# Refining a minibinder against a cupin

The starting design is an 80-residue minibinder that meets a cupin from Halogeometricum borinquense with a helix, a short strand and several loops.

Target sequence: MSDTEPVVKRAGDIEYESVGAAEGMSKGVLLNADDGAPNFAIRRFVLEPGATVPKHTNDVEHEQYVLSGKYTVGIDDEEYEVAAGDSLFIPGGVIHWYRNDSDVEGTFLCAVPNGDDTIQVLDEE

Starting binder: HIDFERLAAARSEPEIRRAFRRLLAYVFQNFPRMGRAERRRIVRVLERMLEHATSPENRRFILLLIEAVRRGRINVRDFL

Structure prediction before any mutation:
């Protein structure tokens, strides 16, 4: 049980990368299994002004906390304007999307369980 | 509606990024019901994008999606 070491990562050491699915969105992986965290990952996302993220689902749930800015989140057939301090829960399998119509950057934390987050073909022989 | 031939015609890095994102959005929404023929067609479109992609980031995402489509399963975290 003593093989896992505590870790503190400094904000300036997090590498942010553009995501493949959206223009104007970037992701920083704050903590995950590579750091020894066994149960879930914490990621920080940046939505630049004008960013749109297409409709998608995830196999796993997402818990989010808005750090800064204001933007729109679509969840199923409803739209929500979210702002700094708001919390979101998106169940696995639920269609969602994002749009930052404001002139300021939006940022949020996203916690996700470890394990598969996949879309699979349904009936393949 | 998606026009695979138009997507495969992308040549500059910005065109390839836009075409890739359009294709990925289509795949996210349609993959569970996508048959083998359509999956092979999508791989061919991605391979044509890869022939012209020079950005390491664009090449990485294209290669990830090719592998995912061939295997019949996509890890969403590779792209979000």
């Amino acid at each position: 049980m003593s093989d896992t070491e505590p870790v503190v990562k400094r904000a300036g050491d997090i590498e942010y990368e553009s995501v493949g699915a959206a223009e104007g969105m970037s992701k920083g992986v704050l903590l995950n299994a590579d750091d020894g965290a066994p149960n879930f990952a914490i990621r920080r996302f940046v939505l630049e002004p004008g960013a749109t993220v297409p409709k998608h689902t995830n196999d796993v749930e997402h818990e989010q906390y808005v750090l800064s800015g204001k933007y729109t989140v679509g969840i199923d057939d409803e739209e929500y304007e979210v702002a700094a301090g708001d919390s979101l829960f998106i169940p696995g399998g639920v269609i969602h999307w994002y749009r930052n119509d404001s002139d300021v950057e939006g940022t949020f934390l996203c916690a996700v369980p470890n394990g598969d987050d996949t879309i699979q073909v349904l009936d393949e022989e | 509606h998606i026009d695979f031939e138009r997507l495969a015609a992308a040549r500059s890095e910005p065109e390839i990024r836009r075409a890739f994102r359009r294709l990925l959005a289509y795949v996210f929404q349609n993959f569970p019901r996508m048959g083998r023929a359509e999956r092979r067609r999508i791989v061919r479109v991605l391979e044509r994008m890869l022939e012209h992609a020079t950005s390491p980031e664009n090449r990485r995402f294209i290669l990830l999606l090719i592998e995912a489509v061939r295997r019949g399963r996509i890890n969403v975290r590779d792209f979000l």

The binder's helix 2 lies against target A21 and P54. Binder G72, I74 and V76 form backbone hydrogen bonds with target V121, I119 and D117, while the tail reaches target G20, A21 and K27. All structures and outcomes here are computed, with none measured experimentally.

Each mutant is compared with the working design, the best so far. Changes always name binder residues.

## 1. G72→Y

G72, in a loop, forms a backbone hydrogen bond with target V121. With G72→Y, affinity is expected to stay put. The tyrosine rests against target V121, D123 and E125, but the backbone bond is lost, so the gains may simply offset the losses. The starting design stays.

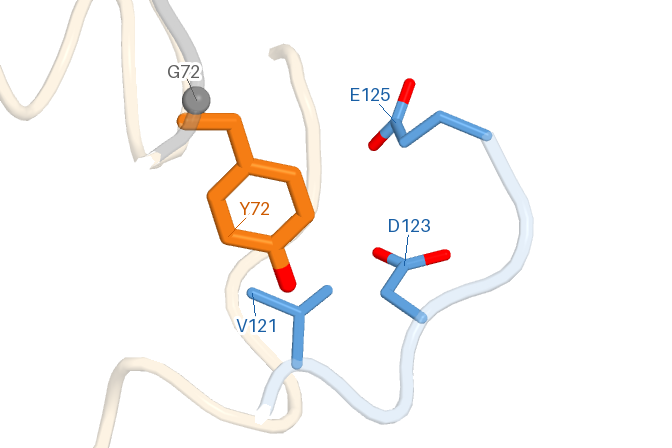
G72→Y beside target V121, D123 and E125, with the old side chain gray, the new one orange and target residues blue. Only one of the repeated predictions is pictured each time, with dashes for its possible hydrogen bonds; a bond that most other predictions lack is treated as absent in the text.

## 2. R21→L, F61→M, I74→V and L80→I

R21 forms a salt bridge with target E23, F61 covers target V19 and G20, I74 pairs with target I119, and L80 touches target A21 and H56. With these changes in place, the binder is predicted to bind far worse. No reliable pose emerges, and the mutant is dropped. Disturbing several parts of the interface at once may be too much.

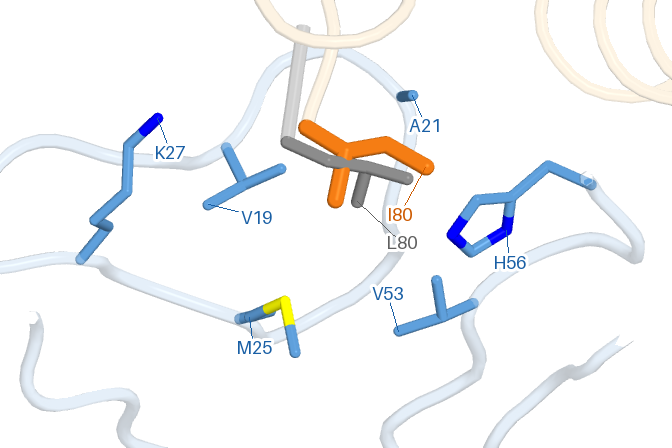
L80→I among target V19, A21, M25, K27, V53 and H56.

## 3. F20→M and F79→Y

F20, on helix 2, grazes target G20, and F79 in the tail makes backbone bonds with target G20 and A21. This mutant is classed as affinity-reducing in the prediction and is set aside. Y79 keeps those bonds, while M20 has no lasting target contact. Such small differences do not clearly explain the decline.

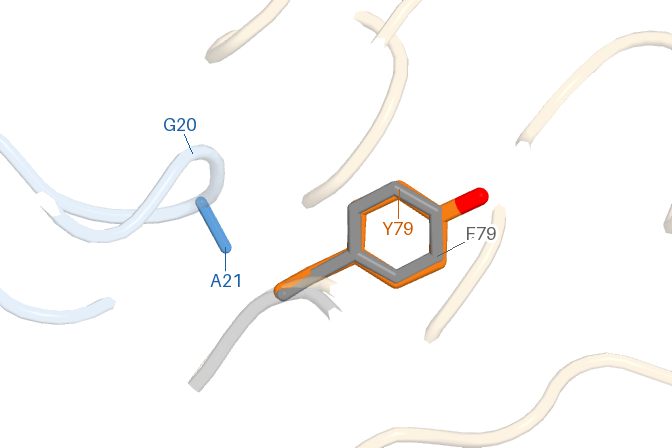
F79→Y next to target G20 and A21.

## 4. L24→M and I74→L

L24, on helix 2, rests on target A21, and I74 in the strand bonds to the backbone of target I119. Upon both changes, the complex is predicted to form more readily, and this becomes the working design.

Both contacts persist. Binder F28 also reaches target P54, and binder Q29 bonds to the backbone of target K55. The reshaped hydrophobic side chains may seat helix 2 better, though neither can be credited alone.

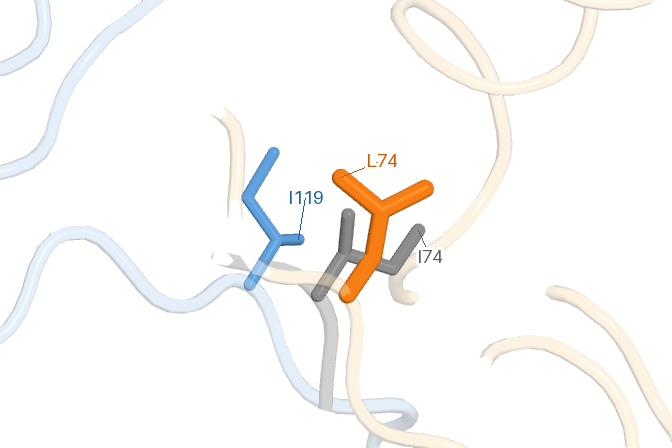
I74→L beside target I119.

## 5. M24→E, Q29→Y, R33→M and R77→E

M24 touches target A21, Q29 bonds to target K55, and R33 has no stable partner. R77, in the tail, contacts target K27, V112 and P113 and forms a salt bridge with target D117. In this mutant, predicted affinity falls sharply, so it is discarded.

The model cannot place it with confidence. Glutamate at 77 would face the negative D117, and at 24 it would put charge against a nonpolar contact; either could contribute.

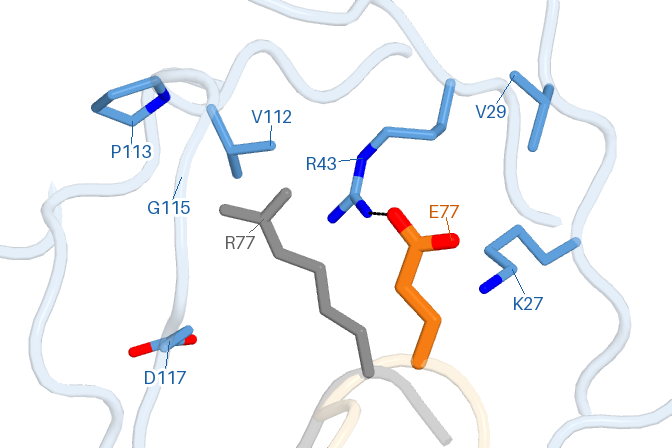
R77→E amid target K27, V29, R43, V112, P113, G115 and D117.

## 6. M34→A

M34, in the loop after helix 2, only brushes target V121. With alanine in place, the binder is predicted to bind better, and the change is kept. A34 still brushes V121, and binder F31 loses its contact with target Q120. The gain belongs to this change, but the contacts do not explain it; perhaps a small side chain lets the loop settle.

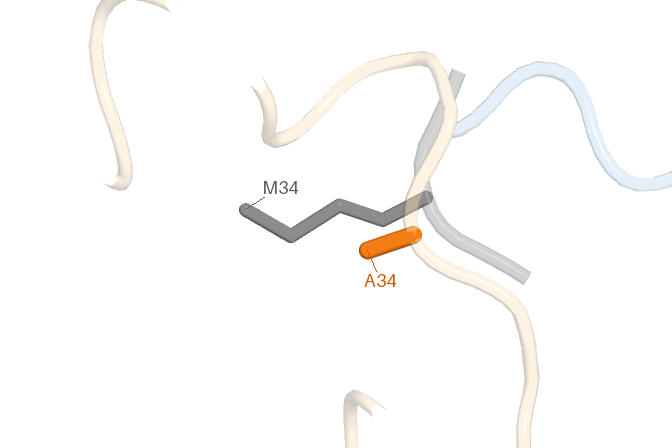
M34→A, with no target residue close enough to be drawn.

## 7. A25→S, R36→L, R60→Q and G72→L

A25 sits against target P54, R36 grazes target D123 and E125, R60 grazes target E17, and G72 pairs with target V121. The predicted classification is affinity-reducing, and the working design stands.

S25 still meets P54, and L72 keeps the backbone bond while adding side-chain contact with V121. However, Q60 has no steady partner, binder Q29 loses target K55, and binder R39 loses V121. Those losses may outweigh the added packing.

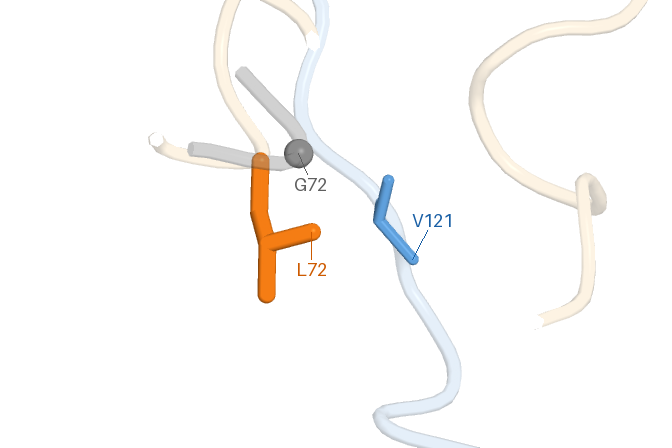
G72→L against target V121.

## 8. R41→E

R41, on helix 3, makes no consistent contact with the target. Upon R41→E, the complex is predicted to form about as readily, and the change is not adopted. E41 also stays clear, although binder E57 gains a hydrogen bond to target S18. The charge reversal is probably tolerated because it lies outside the interface.

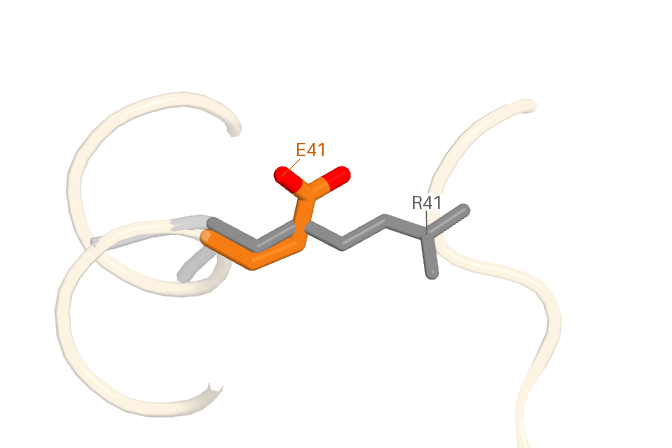
R41→E, with no target residue near enough to appear.

## 9. G72→A and L74→P

G72 and L74 make backbone bonds with target V121 and I119. With both changed, affinity is expected to drop steeply. The mutant has no dependable pose and is abandoned.

Proline is the likelier cause: it lacks an amide hydrogen and restricts the backbone, both poor traits for strand pairing. Position 72 has already accepted the much larger tyrosine.

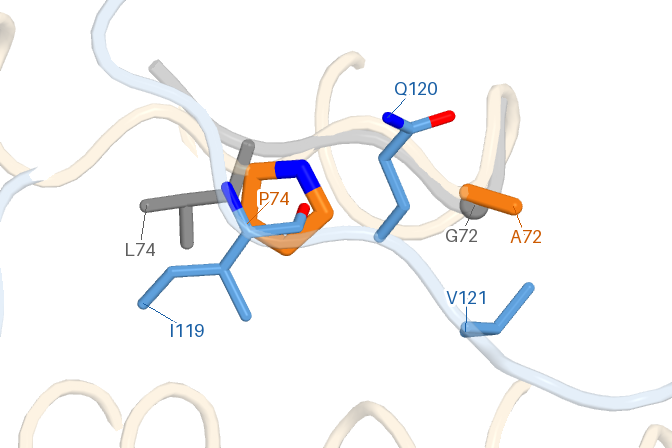
L74→P and G72→A laid onto the earlier design's pose, with target I119, Q120 and V121.

## 10. A25→V, F28→V, R77→S and L80→E

On helix 2, A25 touches target P54, and F28 spans target A21, P54 and H56. R77 bridges to target D117, and L80 nestles against target A21, V53 and H56. With these substitutions, the binder is expected to bind far worse, and none is kept.

Its placement becomes uncertain. Shrinking F28, removing the salt bridge and putting charge into the largely nonpolar site of L80 are all possible causes.

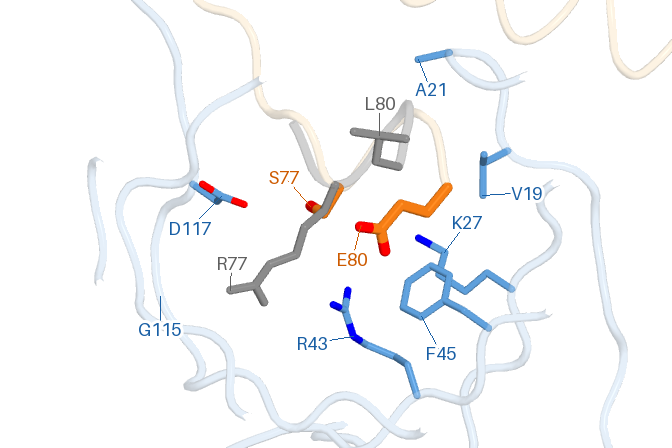
L80→E and R77→S laid onto the earlier design's pose, with target V19, A21, K27, R43, F45, G115 and D117.

## 11. G35→N, R36→K, R39→V and L74→E

G35 and R36 skim the target's end near D123. R39, on helix 3, touches target V121 and forms a salt bridge with D123, while L74 pairs with target I119. The prediction classes this mutant as strongly affinity-reducing, and it goes no further.

No convincing complex is found. Glutamate may suit the nonpolar I119 poorly, and valine cannot replace the salt bridge of R39.

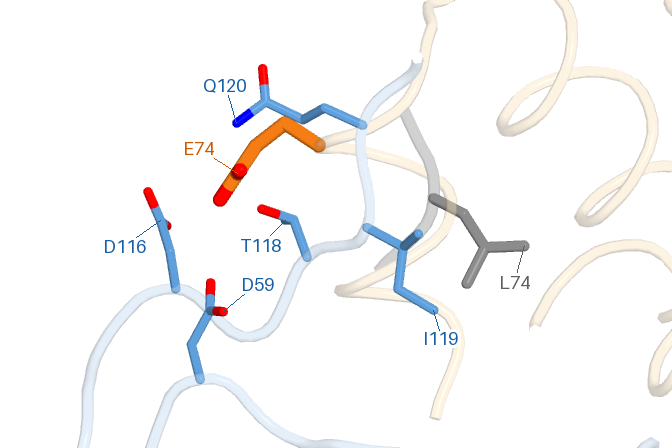
L74→E laid onto the earlier design's pose, with target D59, D116, T118, I119 and Q120.

## 12. V27→L, Q29→L, R36→A and V76→I

V27, on helix 2, has no regular target contact, and Q29 bonds to the backbone of target K55. R36 grazes the target's end, and V76 lies against target D117 and I119. Upon these changes, the complex is predicted to form more readily, making this the working design.

L27 now just reaches I119, L29 trades the hydrogen bond for packing against K55, A36 stays clear, and I76 keeps the valine's contacts. Binder L74 also packs against I119, and binder R73 bonds to target Q120. A fuller hydrophobic surround for I119 may explain the gain, though no change is tested alone.

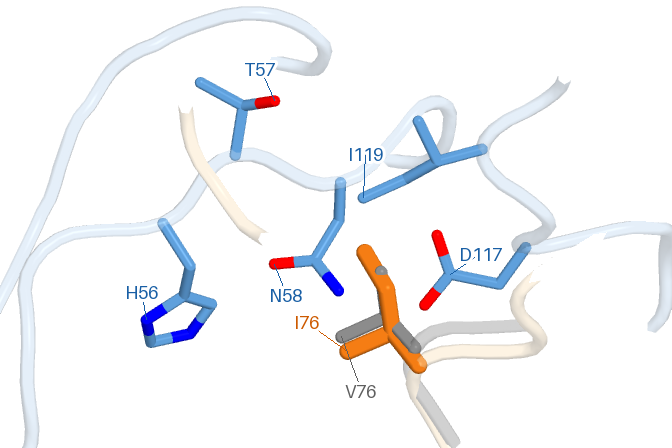
V76→I among target H56, T57, N58, D117 and I119.

## 13. L74→A

L74 now meets target I119 through both backbone and side chain. With L74→A, affinity is predicted to decrease, so leucine stays. Alanine keeps the backbone bond but loses the packing, and binder F61 slips off target V19. This single change suggests that a bulky nonpolar side chain contributes something beyond strand pairing.

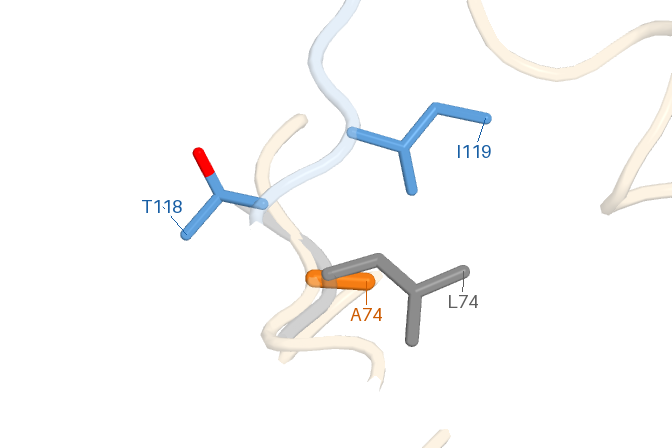
L74→A beside target T118 and I119.

## 14. R39→I, R73→Q, L74→Q and R77→I

R39 touches target V121, and L74 covers target I119. R73 and R77 form salt bridges with target D116 and D117, respectively. With these changes in place, the binder is expected to bind far worse, and the mutant is rejected.

The model offers no trustworthy pose. Stripping positive charge from beside the acidic loop while making position 74 polar is a reasonable, but unproven, explanation.

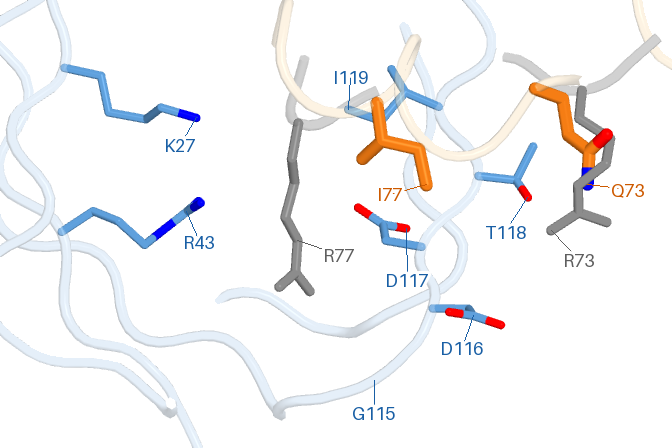
R77→I and R73→Q near target K27, R43, G115, D116, D117, T118 and I119.

## 15. F28→L

F28 lies across target A21, P54 and H56. The predicted classification for F28→L is affinity-neutral, and phenylalanine is retained.

Leucine keeps only H56. Binder L80 picks up target V19 as binder F61 loses it, and binder L74 no longer packs against target I119. The aromatic ring seems dispensable, and lost contacts evidently do not always carry a predicted cost.

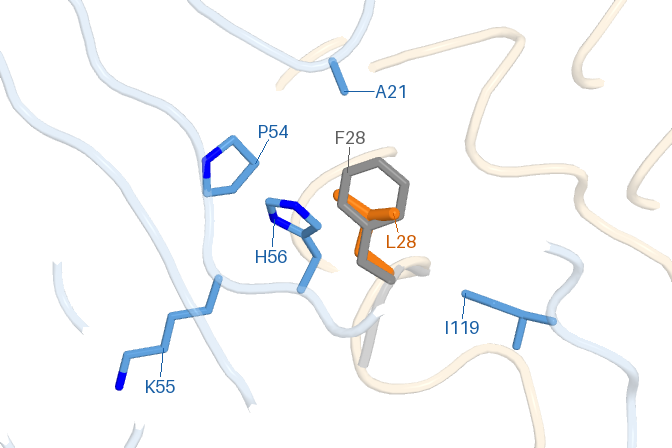
F28→L with target A21, P54, K55, H56 and I119.

## 16. F28→T, P32→F, L74→A and N75→Y

F28 covers target A21, P54 and H56, and P32 touches target I119 and bonds to the backbone of target L122. L74 lies on I119, and N75 brushes target D117 and T118. Upon these changes, the complex is predicted to form much less readily, and the working design remains.

No pose is well supported. L74→A is already unfavorable alone; a small polar residue at 28 or the loss of the loop's rigid proline may deepen the decline.

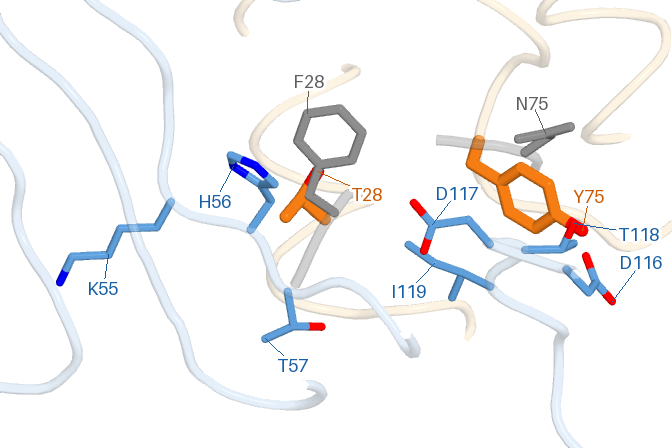
F28→T and N75→Y laid onto the earlier design's pose, with target K55, H56, T57, D116, D117, T118 and I119.

## The final design and what the target wants

The best design is mutant 12, which carries L24→M, V27→L, Q29→L, M34→A, R36→A, I74→L and V76→I. It is predicted to bind far better than the start, with a confidently modelled interface.

Final binder: HIDFERLAAARSEPEIRRAFRRLMAYLFLNFPRAGAAERRRIVRVLERMLEHATSPENRRFILLLIEAVRRGRLNIRDFL

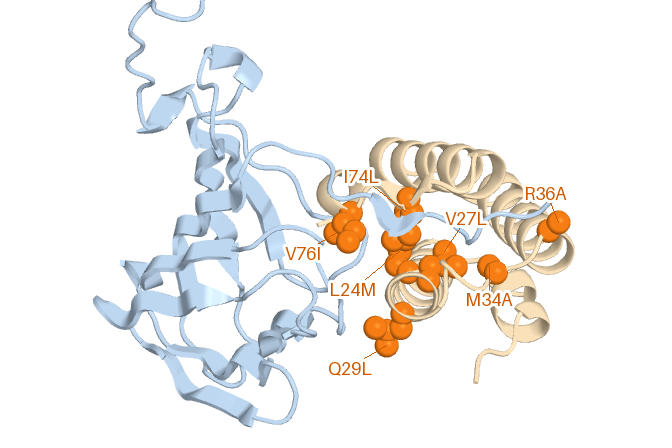
The final complex, with the target pale blue, the binder pale orange and side chains that differ from the start as orange spheres.

The predictions favor backbone pairing from binder positions 72, 74 and 76 to target V121, I119 and D117, with nonpolar side chains around I119: leucine at 74 and isoleucine at 76, alongside F31 and P32. On helix 2, they favor nonpolar residues at 24, 25, 28 and 29 against target A21, P54 and K55, with leucine serving about as well as phenylalanine at 28. Alanine is preferred to methionine at 34.

The favored design also sets binder R21, R60, R73 and R77 against target E23, E17, D116 and D117, while binder F61, F79 and L80 hold the target's stretch from V19 to A21.

The predictions argue against shrinking L74 to alanine. They also discourage proline or polar residues at 74, acidic residues at 24 or 80, and replacing R77, though these warnings rest on mutants with several changes at once.